The target is a DUF1871 family protein from Paenibacillus: MTKKITLIINDWNPIEIYPLLDIEYDSEVKQIYELLTLNDTKYELAEKIYQVFEKNFGKLFQNTLIECEVIAEKILNALNN

The starting antibody Fv, with its heavy (HC) and light (LC) chains each numbered sequentially: VH: EVQLQQSGAELVKAGASVKLSCPASGLDFELNYIHWVKQRPEQGLEWIGRILPLTGSTKFDPKFQGKATITADTSSNTAYLQLSSLTSEDTAVYYCARSETKILDYWGQGTTLTVSS VL: DIQMTQSSSSFSVSLGDRVTITCKATEDLDYQLAWYQQKPGSAPRLLISGAFTLQTGVPSRFSGSGSGKDYTLSITSLQTEDVATYYCQQDYKLPYTFGGGTKLEIK

Structure prediction before any mutation:
Amino acid sequence: MTKKITLIINDWNPIEIYPLLDIEYDSEVKQIYELLTLNDTKYELAEKIYQVFEKNFGKLFQNTLIECEVIAEKILNALNN
Amino acid sequence: EVQLQQSGAELVKAGASVKLSCPASGLDFELNYIHWVKQRPEQGLEWIGRILPLTGSTKFDPKFQGKATITADTSSNTAYLQLSSLTSEDTAVYYCARSETKILDYWGQGTTLTVSS
Amino acid sequence: DIQMTQSSSSFSVSLGDRVTITCKATEDLDYQLAWYQQKPGSAPRLLISGAFTLQTGVPSRFSGSGSGKDYTLSITSLQTEDVATYYCQQDYKLPYTFGGGTKLEIK
């Protein structure tokens, strides 16, 4: 599990969990990392992020696919894609 | 050892802008939040906002939206606070502080800003 | 925003006293509260995080307690170096907010 993805997801805090513990999104980060491929575009990674959060949080996840594209780009840039 | 070495005192005219610096050492700069805190004698301590240098993402107290801009330069391990349209209400000491997640465990010595008319 | 209230702005104290400083929040903090010490001309120094956790190098005469909305910093056997202003701060949610401070003064 990469520390950079955890920092990006926790900083995003899309479910608005308070207090936000360091481990809060570890399951989601693990699922995203397992789905990530070497050649993912931001659009492909964004769909994976969206599916993980929709699956795990349902109606509590109210962010758009466009917001997931912003997060995907941050992740890809941080990993030196 | 983590160190935050803030820039020296500033005297700036009302209406101008100022950019305060917070060079950091002894830490992995990209992976640590840098926070900015304002202190006036009668108003106490006010959290302005923070930046995650890894992404450049910021969060602010709404009271400082439009007043404050926070940036980070990962090549120099320096965070910045820019204040615009200065008024006498901006006269204060400004601290930067570090957190790994949210605990402000290391602080700079503060920069005194005086806004003159 | 969570408002943080320290009901006493100052205390007159004597060396050796037990001193109790209180902090009240407008929402339950689930122990997400820090205490800071500040001396004139210096930055705040973190004393306690998570309501109870003493930071490295902080004397054991300092302790934190409380829950919900109500938190306390205690100093047993006050020393001269403990004369300062003390702030509570919630880190439960953004924006982080501070109490107004409590200044200790020697009688």

All structures and mutation effects here come from computation, not from laboratory measurement.

Problem: What happens on mutating HC Lys59 to Ile in CDR-H2 and HC Thr101 to Ser in CDR-H3?

Solution: Predicted affinity decreases sharply, so the starting design remains the baseline. HC Ser101 hydrogen-bonds to target Asp22, where threonine only packed, but HC Ile59 loses lysine's hydrogen bond to the backbone of target Asp11, and the pose shifts. That loss is a plausible cause, though this design cannot separate the two mutations.

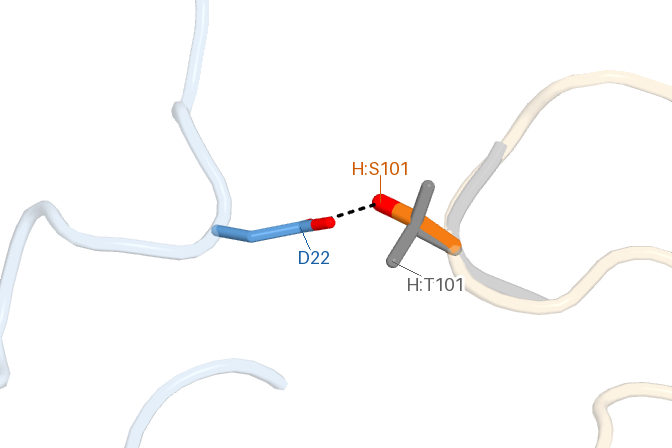
HC Thr101 to Ser beside target Asp22, with the old side chain gray, the new one orange and the target blue. Only one of the repeated predictions is pictured each time, with dashes for its possible hydrogen bonds; the text counts only contacts that most of the models share.

Problem: How does CDR-H1 respond to HC Glu30 to Pro together with HC Tyr33 to Leu?

Solution: With a large decrease in predicted affinity, and neither mutation is kept. HC Glu30 only grazes target Lys4, while HC Tyr33 packs against target Asp11 and hydrogen-bonds to it. The mutant cannot be placed reliably. Leucine lacks the hydroxyl and proline restricts the backbone, so either could be responsible.

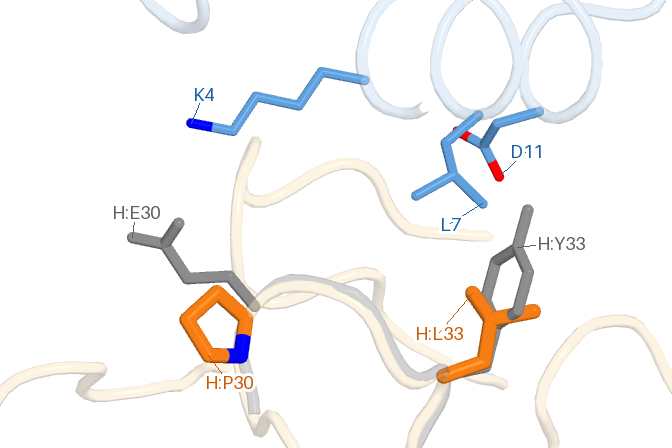
HC Tyr33 to Leu and HC Glu30 to Pro, overlaid on the earlier pose with target Lys4, Leu7 and Asp11.

Problem: What does HC Pro53 to Val do in CDR-H2?

Solution: Predicted affinity increases, and this design becomes the baseline. Neither residue holds a steady contact with the target, but elsewhere LC Asp30 now packs against target Pro19. Removing proline may let the loop settle differently, although the local contacts do not explain the gain.

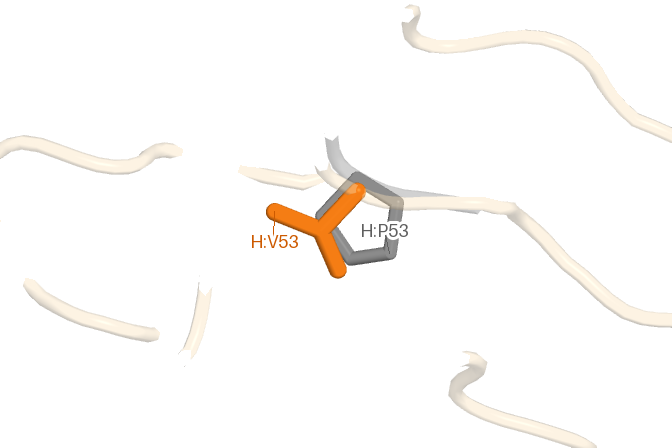
HC Pro53 to Val, with no target residue near enough to draw.

Problem: In the same loop, what follows from HC Ser57 to Arg?

Solution: Predicted affinity decreases steeply, and serine stays. Its small hydroxyl hydrogen-bonds to target Asp11, whereas the arginine design has no trustworthy pose. A positive charge might seem a natural partner for aspartate, but such a long side chain probably lacks room here.

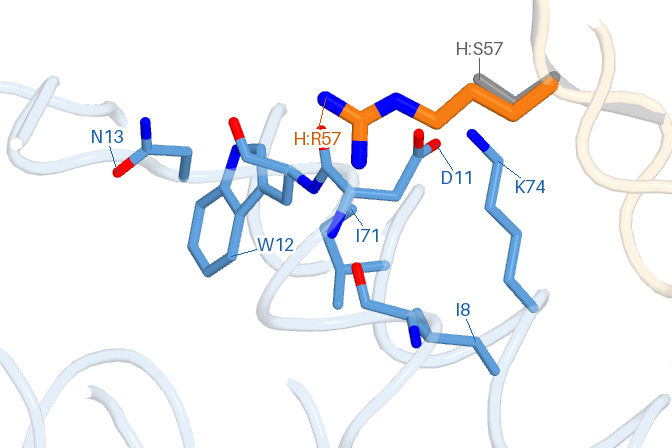
HC Ser57 to Arg, overlaid on the earlier pose with target Ile8, Asp11, Trp12, Asn13, Ile71 and Lys74.

Problem: What if HC Thr101 to Ser is paired with LC Tyr96 to Phe in CDR-L3?

Solution: The pair increases predicted affinity, and both mutations join the baseline. HC Ser101 again replaces packing against target Asp22 with a hydrogen bond, a good match for a carboxylate. LC residue 96 has no lasting target contact in either form. Neither mutation can take sole credit, but the result points suspicion at HC Lys59 to Ile in the first design.

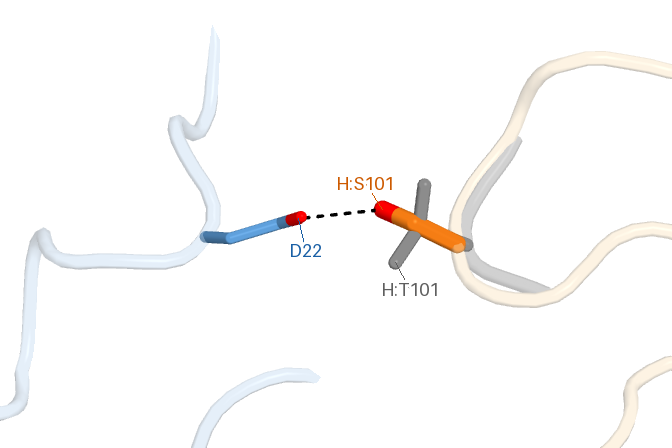
HC Thr101 to Ser next to target Asp22.

Problem: How do HC Lys102 to Thr in CDR-H3 and LC Phe52 to Ser in CDR-L2 fare together?

Solution: Predicted affinity decreases, leaving the baseline as it is. HC Lys102 brushes target Pro19 and Leu20, and the shorter threonine loses that touch. LC residue 52 makes no steady contact before or after. The cost could lie in the faint lost contact or in altered loop support.

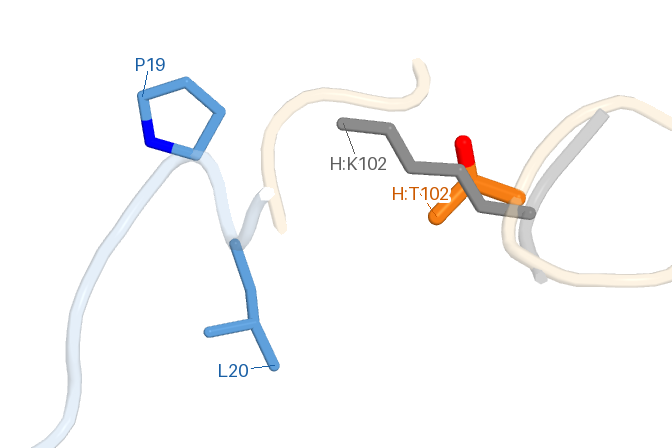
HC Lys102 to Thr near target Pro19 and Leu20.

Problem: Back in CDR-H2, what is the effect of HC Leu52 to Gly?

Solution: A large decrease in predicted affinity, so leucine is retained. It rests against target Leu7 and Asp11, and without it the model finds no dependable binding pose. Glycine likely removes hydrophobic packing against the target helix while also loosening the loop.

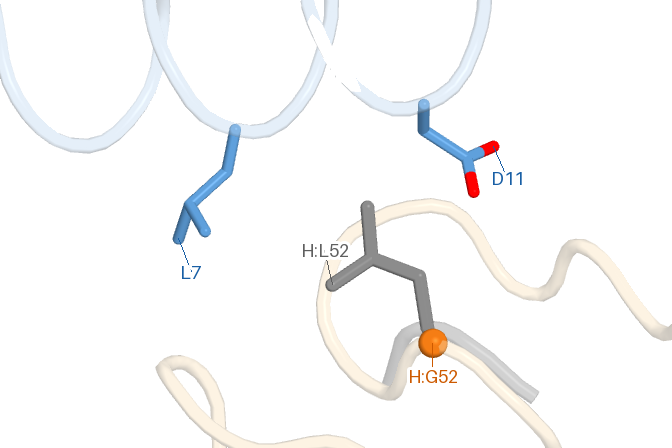
HC Leu52 to Gly beside target Leu7 and Asp11.

Problem: What comes of LC Tyr31 to Asn in CDR-L1?

Solution: Predicted affinity is essentially unchanged, and the baseline keeps tyrosine. Neither side chain engages the target consistently, which may be why swapping an aromatic ring for a small amide matters so little.

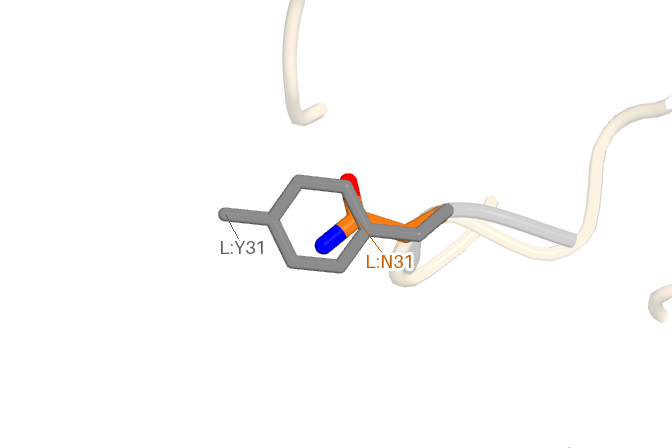
LC Tyr31 to Asn, with no target residue within drawing range.

Problem: What about HC Thr55 to Pro in CDR-H2 along with LC Lys93 to Gln in CDR-L3?

Solution: Predicted affinity decreases greatly, and both mutations are dropped. In the baseline, HC Thr55 sits against target Ile8 and Lys74, and LC Lys93 lies against target Tyr18. The mutant's placement is too uncertain to assign contacts. Proline may distort its loop, but the glutamine could also contribute.

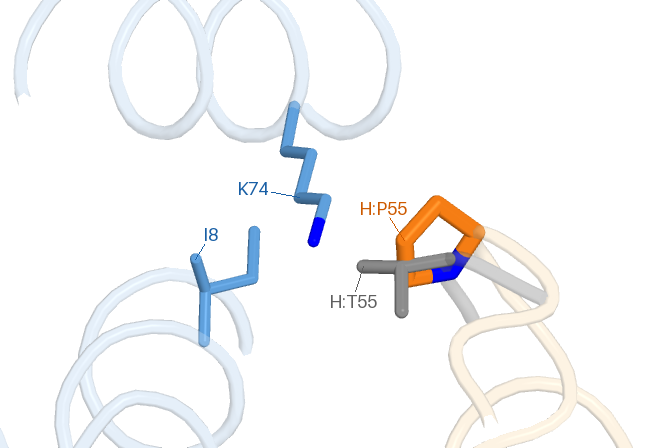
HC Thr55 to Pro, overlaid on the earlier pose with target Ile8 and Lys74.

Problem: How does LC Tyr92 to Phe in CDR-L3 compare with the baseline?

Solution: Predicted affinity stays about level, and the mutation is not carried forward. Both rings pack against target Tyr18 and Pro19, suggesting that aromatic surface matters more than the hydroxyl at this target loop.

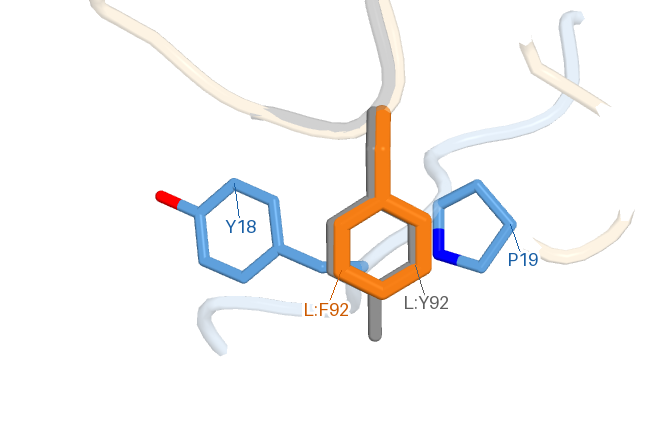
LC Tyr92 to Phe beside target Tyr18 and Pro19.

Problem: What results from HC Lys102 to Asp in CDR-H3 plus LC Gln32 to Glu in CDR-L1?

Solution: Together they decrease predicted affinity, so the baseline stands. LC Glu32 packs against target Pro19 as glutamine does, while HC Asp102 gives up lysine's glancing contact with target Pro19 and Leu20. Added negative charge may be unwelcome near a target loop that carries Asp22. Both designs that replace HC Lys102 lose ground, though neither changes it alone.

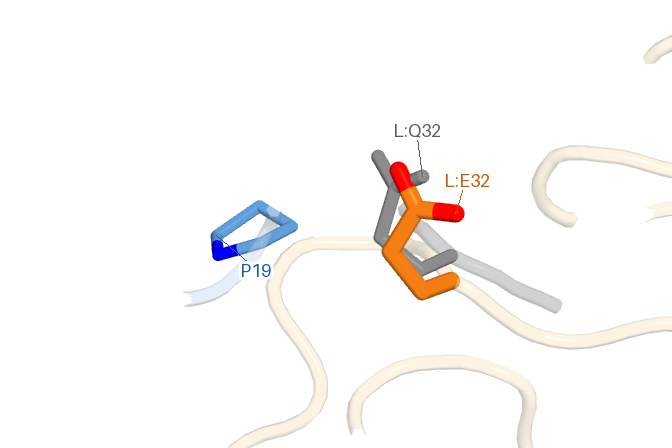
LC Gln32 to Glu next to target Pro19.

Problem: Where does HC Arg50 to Gln in CDR-H2 lead?

Solution: To an increase in predicted affinity and a new baseline. Arginine forms a salt bridge with target Asp11, which glutamine scarcely reaches, but HC Lys59 now makes a salt bridge to that same aspartate. The charge pairing thus changes hands. One reading is that removing arginine eases crowding or repulsion between the two positive side chains.

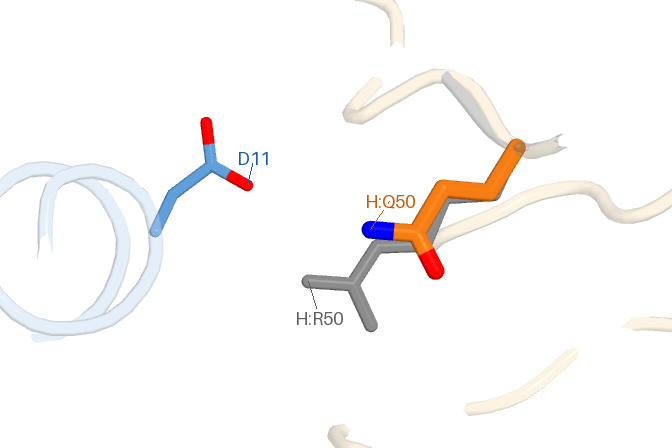
HC Arg50 to Gln near target Asp11.

Problem: What does HC Thr55 to Tyr do to this baseline?

Solution: It sharply decreases predicted affinity and is discarded. Threonine's packing against target Ile8 and Lys74 gives way to a complex that cannot be modelled with confidence. The space beside these helical residues is probably too tight for an aromatic ring.

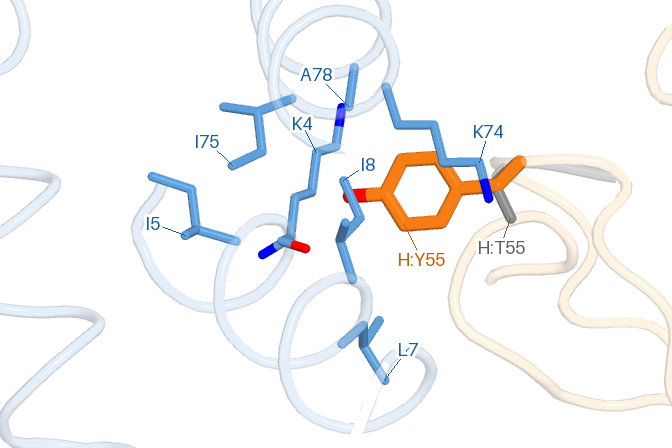
HC Thr55 to Tyr, overlaid on the earlier pose with target residues including Ile8, Lys74, Ile75 and Ala78.

Problem: How does the design fare with HC Leu52 to Trp?

Solution: Predicted affinity decreases by a wide margin, and leucine stays. No convincing pose emerges to replace leucine's fit against target Leu7 and Asp11. With both glycine and tryptophan faring badly, this site appears to need a side chain of intermediate size.

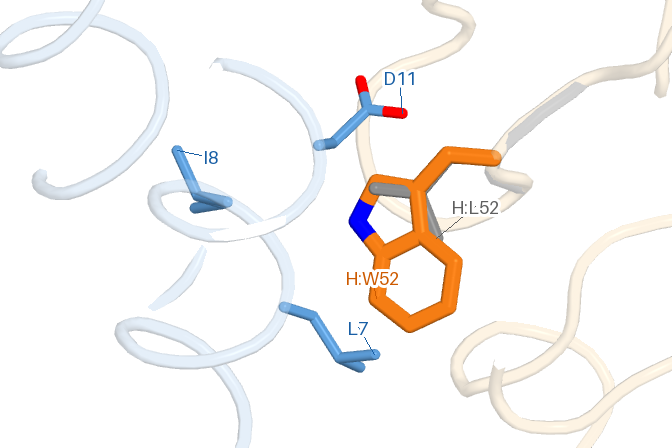
HC Leu52 to Trp, overlaid on the earlier pose with target Leu7, Ile8 and Asp11.

Problem: What is the outcome of HC Thr55 to Ser?

Solution: The decrease in predicted affinity is large, and the baseline holds. Serine keeps the hydroxyl and lacks only a methyl group, yet the pose becomes unreliable. Threonine's branched shape may be what fits against target Ile8 and Lys74, or what steadies the loop. Either idea also fits the tyrosine and proline designs.

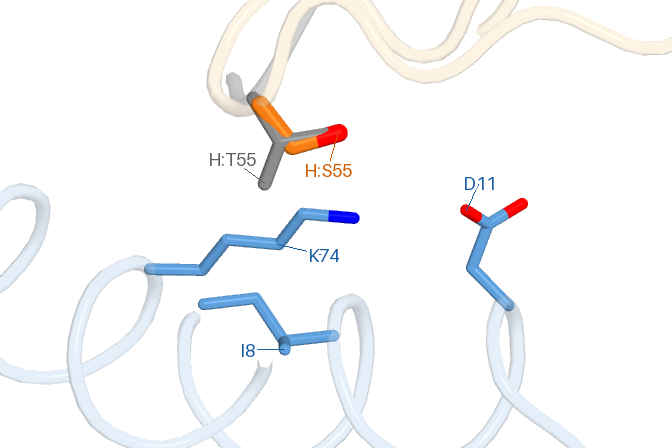
HC Thr55 to Ser, overlaid on the earlier pose with target Ile8, Asp11 and Lys74.

The best design carries HC Arg50 to Gln, HC Pro53 to Val, HC Thr101 to Ser and LC Tyr96 to Phe. Its modelled interface is confident, and its predicted affinity is far above that of the start.

Its sequence: VH: EVQLQQSGAELVKAGASVKLSCPASGLDFELNYIHWVKQRPEQGLEWIGQILVLTGSTKFDPKFQGKATITADTSSNTAYLQLSSLTSEDTAVYYCARSESKILDYWGQGTTLTVSS VL: DIQMTQSSSSFSVSLGDRVTITCKATEDLDYQLAWYQQKPGSAPRLLISGAFTLQTGVPSRFSGSGSGKDYTLSITSLQTEDVATYYCQQDYKLPFTFGGGTKLEIK

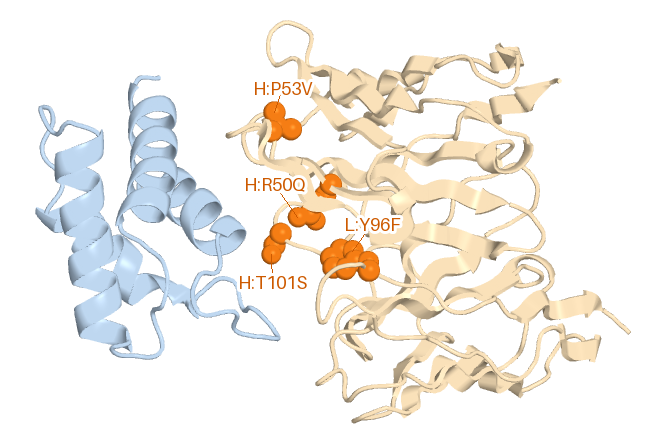
The whole final complex, with the target pale blue, the binder pale orange and the side chains that differ from the start as orange spheres.

Against this target, the predictions favor a closely fitted CDR-H2 and a cluster of polar partners around target Asp11. HC Tyr33 and HC Ser57 hydrogen-bond to that residue, while HC Lys59 supplies both a backbone hydrogen bond and a salt bridge, with glutamine preferred over arginine at HC position 50. The target's helical surface around Leu7 and Ile8 takes medium-sized aliphatic side chains, namely HC Leu31, Leu52 and Leu54, along with the compact, branched HC Thr55. Between them, valine does better than proline at HC position 53.

Along the target's loop, the favored design sets an aromatic ring at LC position 92 against target Tyr18 and Pro19, flanked by LC Asp30, Gln32 and Lys93, and offers the small hydroxyl of HC Ser101 to target Asp22.

The predictions argue against greatly shrinking or enlarging HC Leu52, replacing HC Thr55 even with serine, or putting a long side chain at HC position 57. On the weaker evidence of paired mutations, they also discourage removing HC Tyr33, Lys59 or Lys102, or adding acidic residues near the target's loop.